# Reshaping a minibinder at the surface of a DUF3806 protein

Our target was a DUF3806 domain-containing protein from Microbacteriaceae: MWDTMNASREKVAELHEAYLRSLGPAQARFRVRLSEPHDPRLDDSIESLDAVNAWFLTRILEPREAETADVPPWWNPSSPTAESGIPGSGPFTSTQLALIDEMQAYVAEAMTNARPDAKWVIYTGHKLDFRNGQTMLQIGKGMPFAVQGILYGEALRAFLYRREVPVKQLSELVRTALAG

We began with this 68-residue minibinder: DIFDFLEKNDDVDELLKEIEKEFGDSQLFLSVLQFVEVLRRRGKDKKEIAKLLKDYFKFLYSEYYLKR

Predicted structure:
């Protein structure tokens, strides 16, 4: 996941709008991807998140296959977003990034269905917060929920750090945010 | 306590393990993992990452647990 912290204000606004436009297509791709009879059912509910997350955690660890995946540019370290001038690939393949993108889009849909008053915001926090410029979901007055960052971080924990990730971690984080 | 551990340690992997013990099921911990990954891609050395990680953890702790 990319570092928008040093991006111009104009570029951040462009990425925000592009992210919002990407959600519908990503949700559609996710439904195609999870179309096998044994796949979890995608009913856009908070209740579905445990089964879908169990599927996701299994798939993020599988061997990489076809490389031509629809990946928004903000997932790729070589993106023209003002990520540091230091070249470096993230830990994920294009296939893994596509899974993360589609999964976070599904979670965003489930959350906005559960709380129609949720608003998409451009996060602005402490000047050194690397999440500055990321699109997040504001529910109530608390810290906005980093849907993209939560799914990327979960994938990091499982794949890069090889740690056991509780399947319920996602739904518990989501329910806490929805209560806010 | 976790803050005493952070004061006495400069090993990124040990800091992450200790934070995970108490905060492993939190948005805070997932954000710390991303931050460390971003710093590695920026070419920061391990000593600098440890310093920045401690400051970032304290910031996130304040945002998620002390401020509403």
């Amino acid at each position: 996941m990319w570092d928008t912290m040093n991006a111009s204000r104009e570029k951040v606004a462009e990425l925000h709008e592009a992210y919002l436009r990407s959600l519908g297509p990503a949700q559609a791709r996710f439904r195609v991807r999870l179309s096998e009879p044994h796949d979890p059912r995608l009913d856009d509910s908070i209740e579905s998140l445990d089964a879908v997350n169990a599927w996701f955690l299994t798939r993020i660890l599988e061997p990489r296959e076809a490389e031509t995946a629809d990946v928004p540019p903000w997932w790729n370290p070589s993106s023209p977003t003002a990520e540091s001038g230091i070249p470096g690939s993230g830990p994920f393949t294009s296939t893994q990034l596509a899974l993360i993108d589609e999964m976070q889009a599904y979670v965003a849909e489930a959350m906005t269905n559960a709380r129609p008053d949720a608003k998409w915001v451009i996060y602005t926090g402490h000047k050194l917060d690397f999440r500055n410029g990321q699109t997040m979901l504001q529910i109530g007055k608390g810290m906005p929920f980093a849907v993209q960052g939560i799914l990327y971080g979960e994938a990091l924990r499982a794949f890069l750090y090889r740690r056991e990730v509780p399947v319920k971690q996602l739904s518990e984080l989501v329910r806490t945010a929805l209560a806010g | 306590d976790i803050f005493d551990f952070l004061e006495k340690n400069d090993d990124v992997d040990e800091l992450l393990k200790e934070i995970e013990k108490e905060f492993g099921d939190s948005q805070l911990f997932l954000s710390v993992l991303q931050f460390v990954e971003v710093l590695r891609r920026r070419g920061k050395d391990k000593k600098e990452i440890a310093k920045l990680l401690k400051d970032y953890f304290k910031f996130l702790y304040s945002e998620y647990y002390l401020k509403r």

Let me walk you around the starting site. The binder's third helix lay against a helical stretch of the target carrying I150, G153, R157 and Y161, and reached toward target D3 near the N terminus. On one flank, the binder's fourth helix met a target loop bearing D129, F130 and R131. On the other, its second helix faced target R157 and R163.

All the structures and outcomes here came from computer prediction, with nothing measured at the bench. Each trial was compared with the best design up to that point, which I will call the parent sequence. Changes always refer to binder residues.

## The edges of the site

Trial 1 made the change R41Q, late in the third helix, and predicted affinity held steady. Arginine had hydrogen-bonded to the backbone of target M1 and rested against P77 and G90. Glutamine kept target P77 and touched I86, so the hydrogen bond seemed dispensable. The parent sequence stayed as it was.

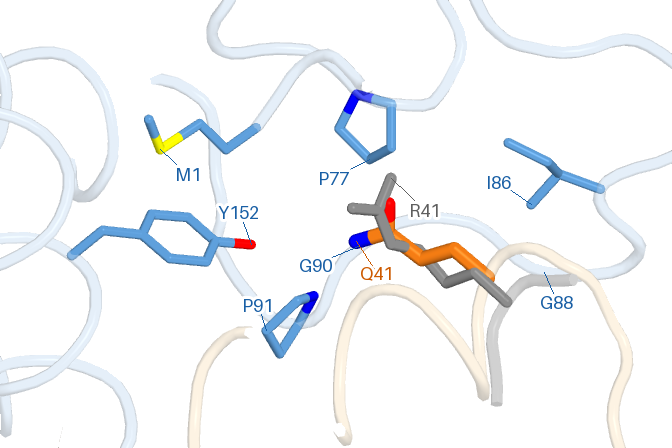
R41Q near target M1, P77, I86 and G90, with the old side chain gray, the new one orange and target residues blue. These views use one predicted model apiece and draw its polar contacts as dashes; the text follows the consensus of the predictions, so the two can differ.

In trial 2, E63W in the fourth helix ranked about level with the parent sequence. Glutamate had only grazed target M143, whereas tryptophan lay against it. Small shifts elsewhere included binder Q27 leaving target F145. More hydrophobic contact at this edge brought no net benefit, and the change was dropped.

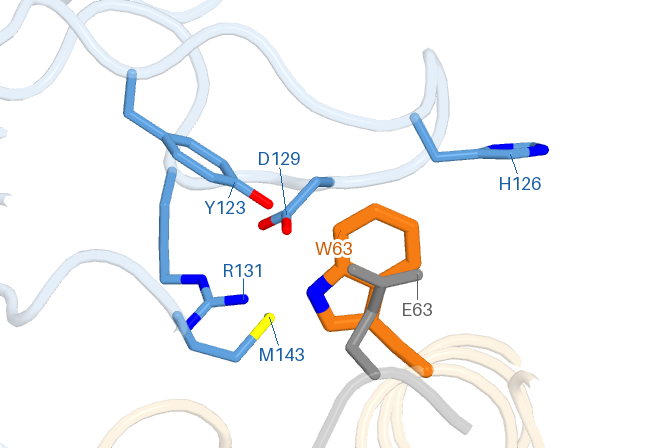
E63W beside target H126, R131 and M143.

## Along the third helix

With F35I, trial 3 gave a poorer predicted binder. Both side chains touched target F130, but neighbouring binder Q34 lost its contact with that ring. Perhaps a flat aromatic side chain fitted this cluster better than a shorter, branched one. Phenylalanine stayed.

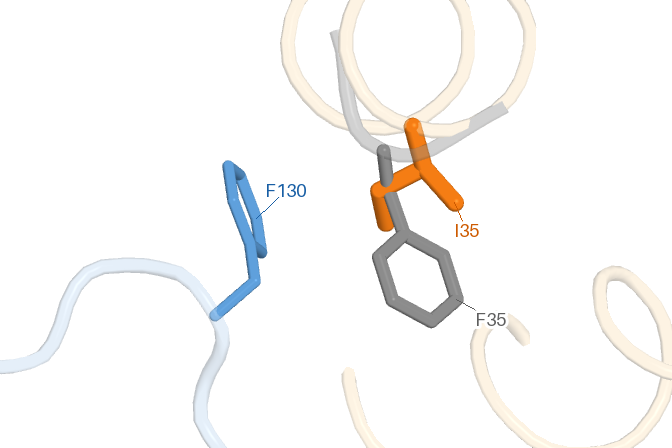
F35I next to target F130.

Trial 4 combined L33F with K44P, in the loop after the helix, and underperformed in silico. Phenylalanine retained leucine's contacts with target R157 and Y161 and added L156, but binder L16 lost target Y161 and binder E37 lost target P91. Position 44 had no lasting contact in either form. The ring may have crowded its neighbours, or proline may have strained the loop; neither change was kept.

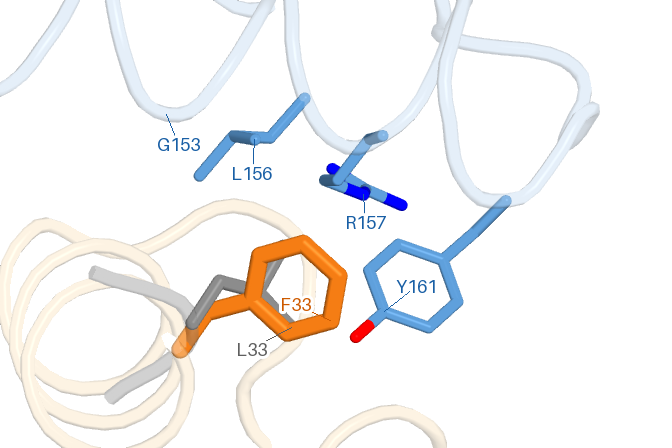
L33F among target G153, L156, R157 and Y161.

Trial 5 introduced Q27I near the start of the helix, and predicted affinity rose. Glutamine had sat against target F145 and I150. Isoleucine held both and reached L173, while the backbone of binder G24 gained a hydrogen bond to target Q169. Notice the chemistry: a polar amide is costly to bury among nonpolar groups, so a hydrocarbon probably suited this patch better. This became the parent sequence.

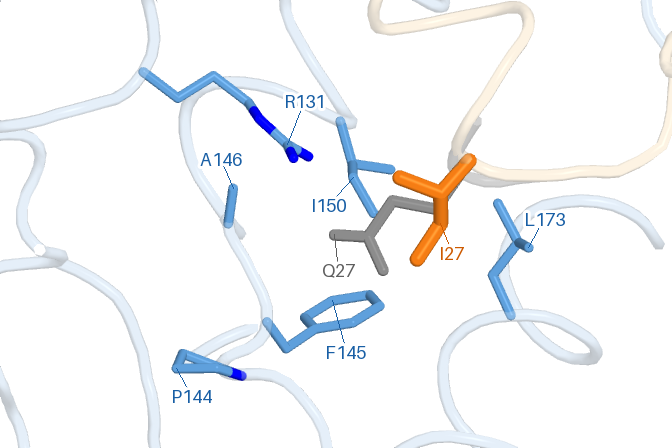
Q27I with target F145, I150 and L173.

V38F, in trial 6, outperformed that new parent sequence in silico. Valine had been touching target F130, and phenylalanine spanned both F130 and D3. Hydrogen bonds also appeared from the backbone of binder L33 to target Y161, and from binder E37 to target Y152. The larger side chain plausibly filled space that valine had left open, and it was carried forward.

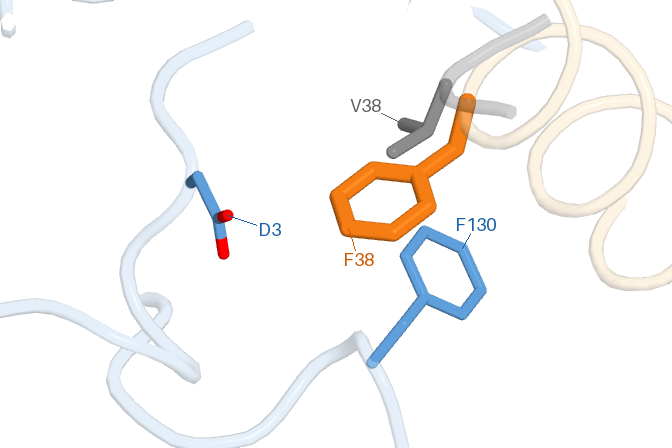
V38F beside target D3 and F130.

When trial 7 made the change F29W, predicted affinity fell sharply. Phenylalanine had lain against target R157, but tryptophan hardly reached it, and binder L16 and L33 lost interactions with target Y161. My reading is that the bigger ring could not occupy the same seat and disturbed its surroundings. It was discarded.

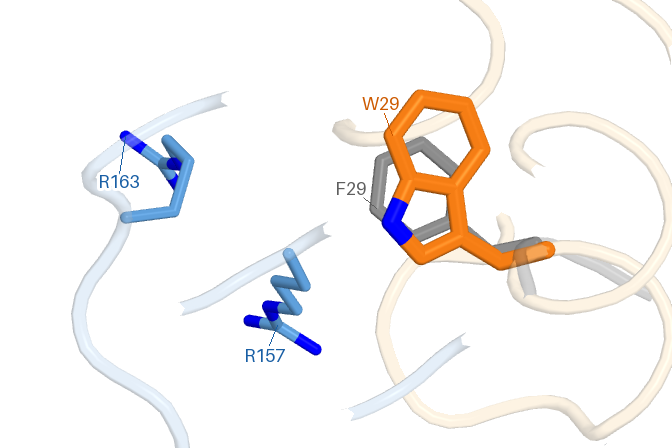
F29W near target R157 and R163.

## The target's F130 loop and neighbouring helix

Trial 8 placed L60P in the fourth helix and ranked far worse. Leucine had merely brushed target R131, and proline made no stable contact. However, binder F59 also lost target D129, and binder Y64 lost its hydrogen bond to target R131. Proline lacks the backbone hydrogen that a helix relies on, so it probably distorted the support for those residues. Leucine remained.

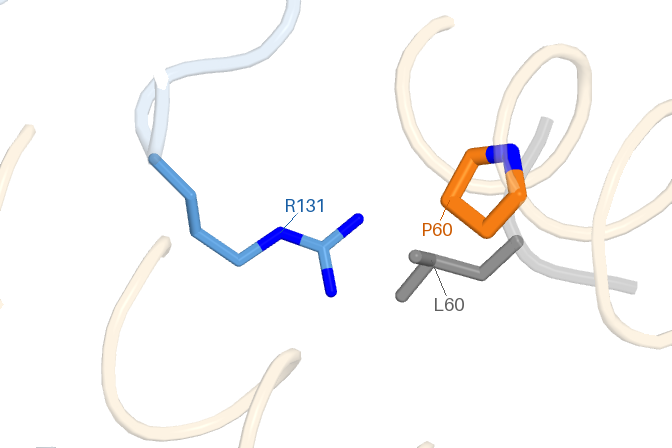
L60P near target R131.

Trial 9 paired L30E in the third helix with R68S at the C terminus, producing a much poorer predicted binder. Leucine had rested on target I150, while R68 had no regular partner on the target. The variant could not be placed reliably, so there were no new contacts to interpret. A charge forced against a nonpolar surface is the likelier cause, although the changes were not separated. Both were dropped.

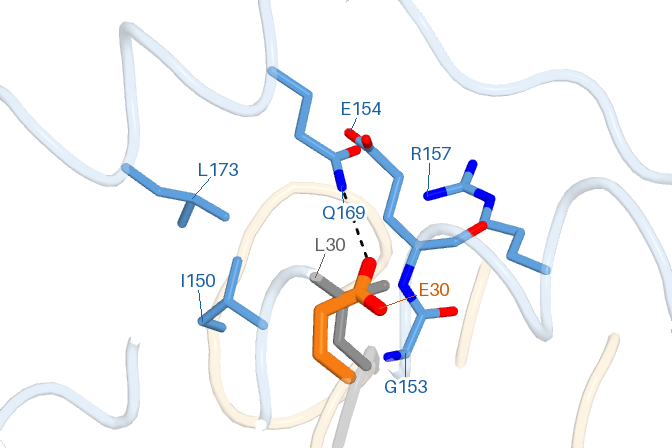
L30E with target I150, G153, E154 and R157.

Predicted affinity also fell in trial 10, with F38I and Y56W. Isoleucine still touched target D3 and F130 and added M1. In the fourth helix, tryptophan lay along target L128, D129 and F130, but lacked tyrosine's hydrogen bond to D129. Losing that bond or the ring at position 38 could have been responsible, and the parent sequence stood.

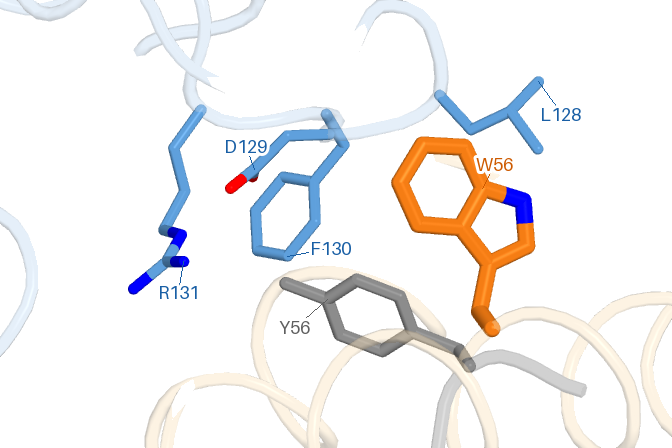
Y56W against target L128, D129, F130 and R131.

Trial 11 brought S31I and R42K into the third helix and gave a better predicted binder. At position 31, a hydrogen bond to target R131 gave way to nonpolar contact with the same residue. Lysine at 42 preserved the salt bridge to target D3, hydrogen-bonded to the backbone of G85 and touched I86. Binder F38, R40 and R41 also gained contacts with that target loop, though some interactions with the target helix disappeared. Closer engagement of the loop may explain the gain, but we cannot credit either change alone. Both entered the parent sequence.

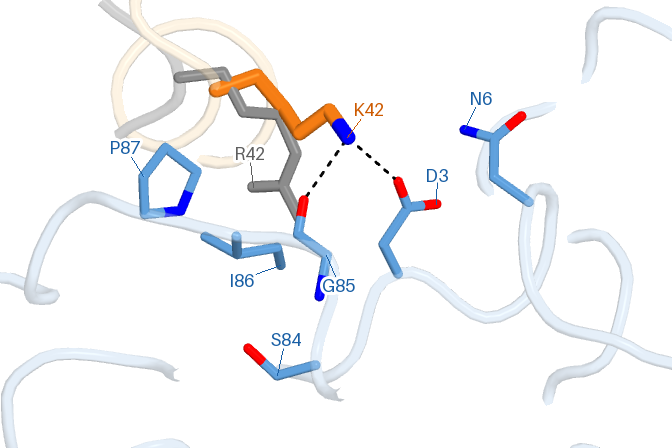
R42K near target D3, G85 and I86.

In trial 12, Y56K underperformed in silico. Tyrosine had hydrogen-bonded to target D129 and R131 while leaning on D129 and F130. Lysine bonded only to the backbone of target L128. A flexible positive charge apparently could not replace a ring tipped with a hydroxyl, even with an aspartate nearby, and tyrosine stayed.

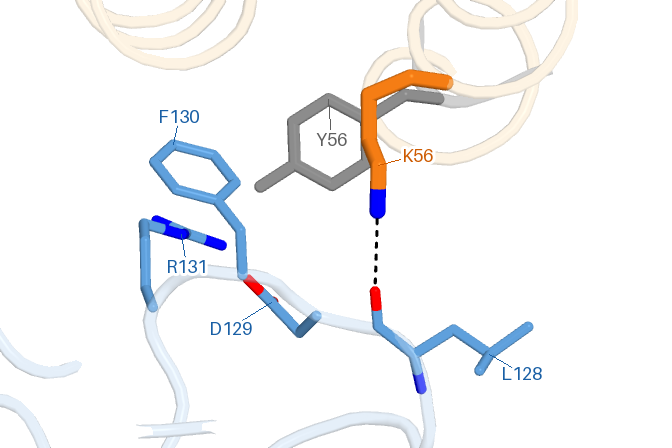
Y56K beside target L128, D129, F130 and R131.

## Around target D3, H126 and Y152

Trial 13, F38Y, left predicted affinity essentially unchanged. Tyrosine preserved the contacts with target D3, I86 and F130 and added hydrogen bonds to D3 and N6. Polar groups must give up water to bond with each other, which may have cancelled the benefit. The change was not adopted.

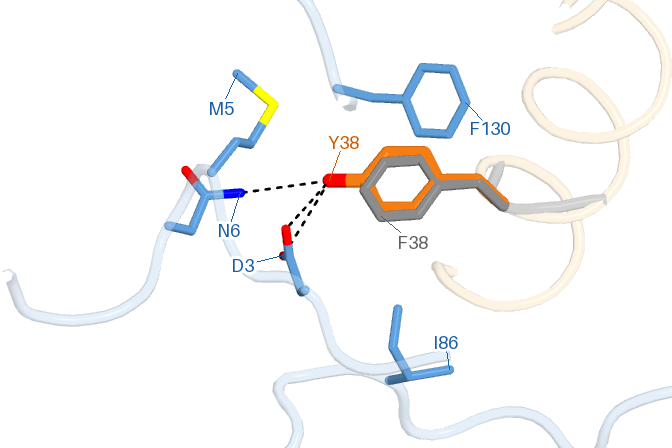
F38Y among target D3, N6, I86 and F130.

Trial 14 added a hydroxyl in the fourth helix through F59Y, and ranked about the same as the parent sequence. The ring still met target H126 and D129, now with hydrogen bonds to D129 and the backbone of H126. Meanwhile, binder R41 lost a hydrogen bond to target G88. Again the new bonds brought no net advantage, and F59 remained.

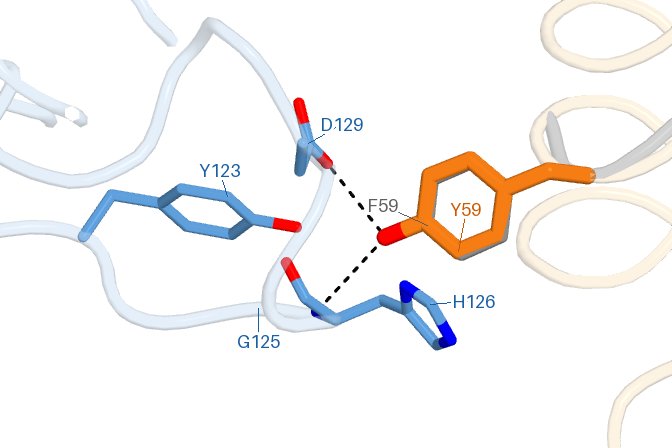
F59Y next to target H126 and D129.

E37D and F59R together, in trial 15, made an equally good predicted binder. Glutamate had touched target P91 and L156; the shorter aspartate kept L156 and hydrogen-bonded to Y152. Arginine bonded to target H126 but gave up the contact with D129. Elsewhere, binder E63 formed a salt bridge with target R131 while approaching the like-charged D129. Gains and losses may have balanced, and neither change was retained.

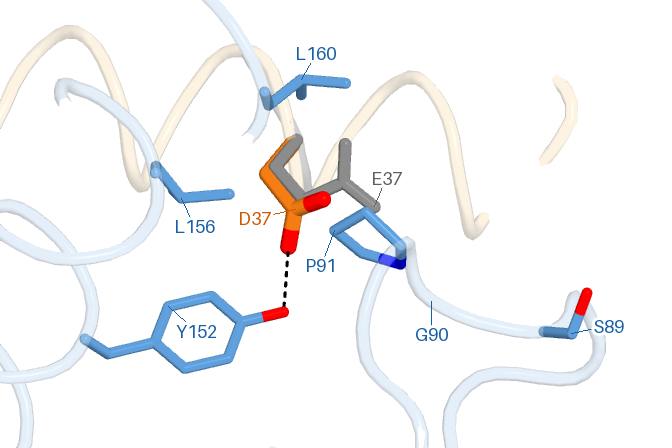
E37D with target P91, Y152 and L156.

## Around target I150, R157 and R163

Trial 16 combined L30A and R40Y in the third helix, and ranked worse. Alanine scarcely reached target I150, where leucine had been seated. Tyrosine lost arginine's hydrogen bond to the backbone of target S89 and found no steady replacement, while binder R41 and K42 also lost contacts with that loop. Either a gap at the centre or a loosened edge could account for this. Both changes were set aside.

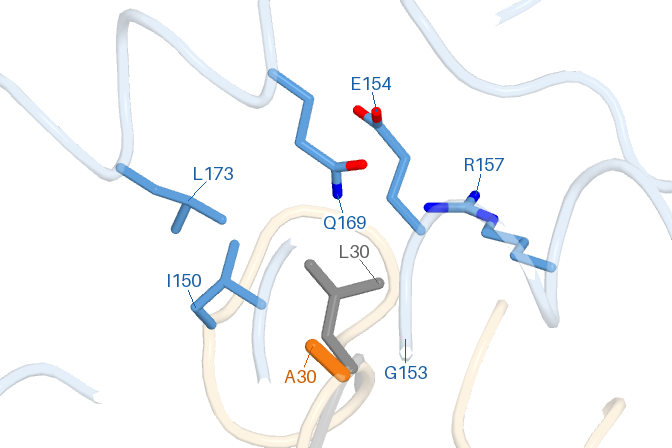
L30A facing target I150 and G153.

In trial 17, K17N and E20N in the second helix performed on a par with the parent sequence in silico. Position 20 lost its salt bridges to target R157 and R163, while position 17 went from skimming R163 to hydrogen-bonding with it. The new bond may have compensated, or the bridges may have contributed little. The pair was not carried forward.

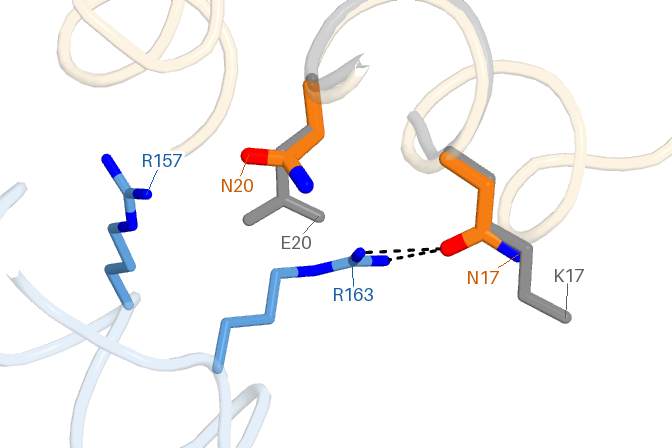
E20N and K17N near target R157 and R163.

With F29Y in trial 18, predicted affinity hardly moved. Tyrosine lay against target R157 as phenylalanine had. Set beside the tryptophan result, this suggested that ring size and shape mattered more than a hydroxyl. The parent sequence was unchanged.

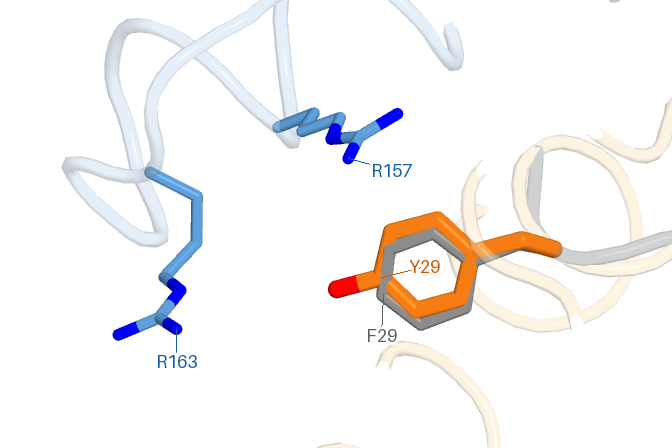
F29Y beside target R157 and R163.

## The whole interface

The best design carried Q27I, S31I, V38F and R42K. It ranked far better than the starting design, and its interface was predicted with confidence.

Here is its sequence: DIFDFLEKNDDVDELLKEIEKEFGDSILFLIVLQFVEFLRRKGKDKKEIAKLLKDYFKFLYSEYYLKR

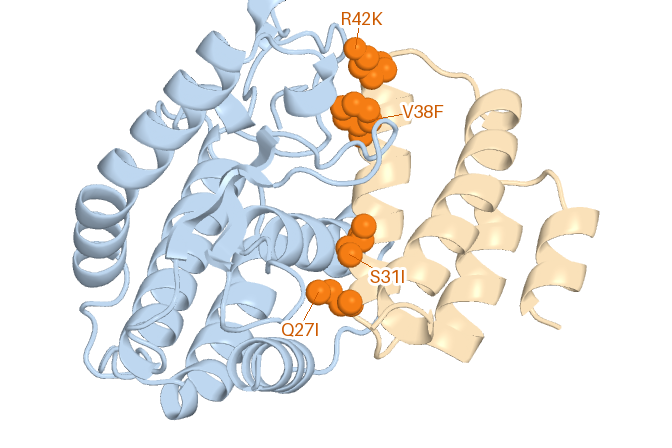
The final complex, with the target pale blue, the binder pale orange and the side chains that differ from the start as orange spheres.

So what did this target want from a binder? The predictions favored a largely nonpolar face on the third helix, with isoleucine at 27 against target F145 and I150, and probably leucine at 30, although that position was only changed in pairs. They favored phenylalanine or tyrosine at 29 against target R157, phenylalanine at 35 against target F130, and either ring at 38 among target D3, I86 and F130. Binder I31 and K42 were favored as a pair, the former against target R131 and the latter linking target D3 to the G85 loop. On the fourth helix, tyrosine at 56 offered the preferred mix of ring contact and hydrogen bonding.

The predictions argued against tryptophan at 29, isoleucine at 35, lysine at 56 and proline at 60, and, less certainly, against a charged or very small residue at 30. Binder positions 17, 20, 37, 41, 59 and 63 tolerated the changes tried. Overall, they favored side chains that fitted the target's nonpolar patches, while simply adding hydrogen bonds did little for predicted affinity.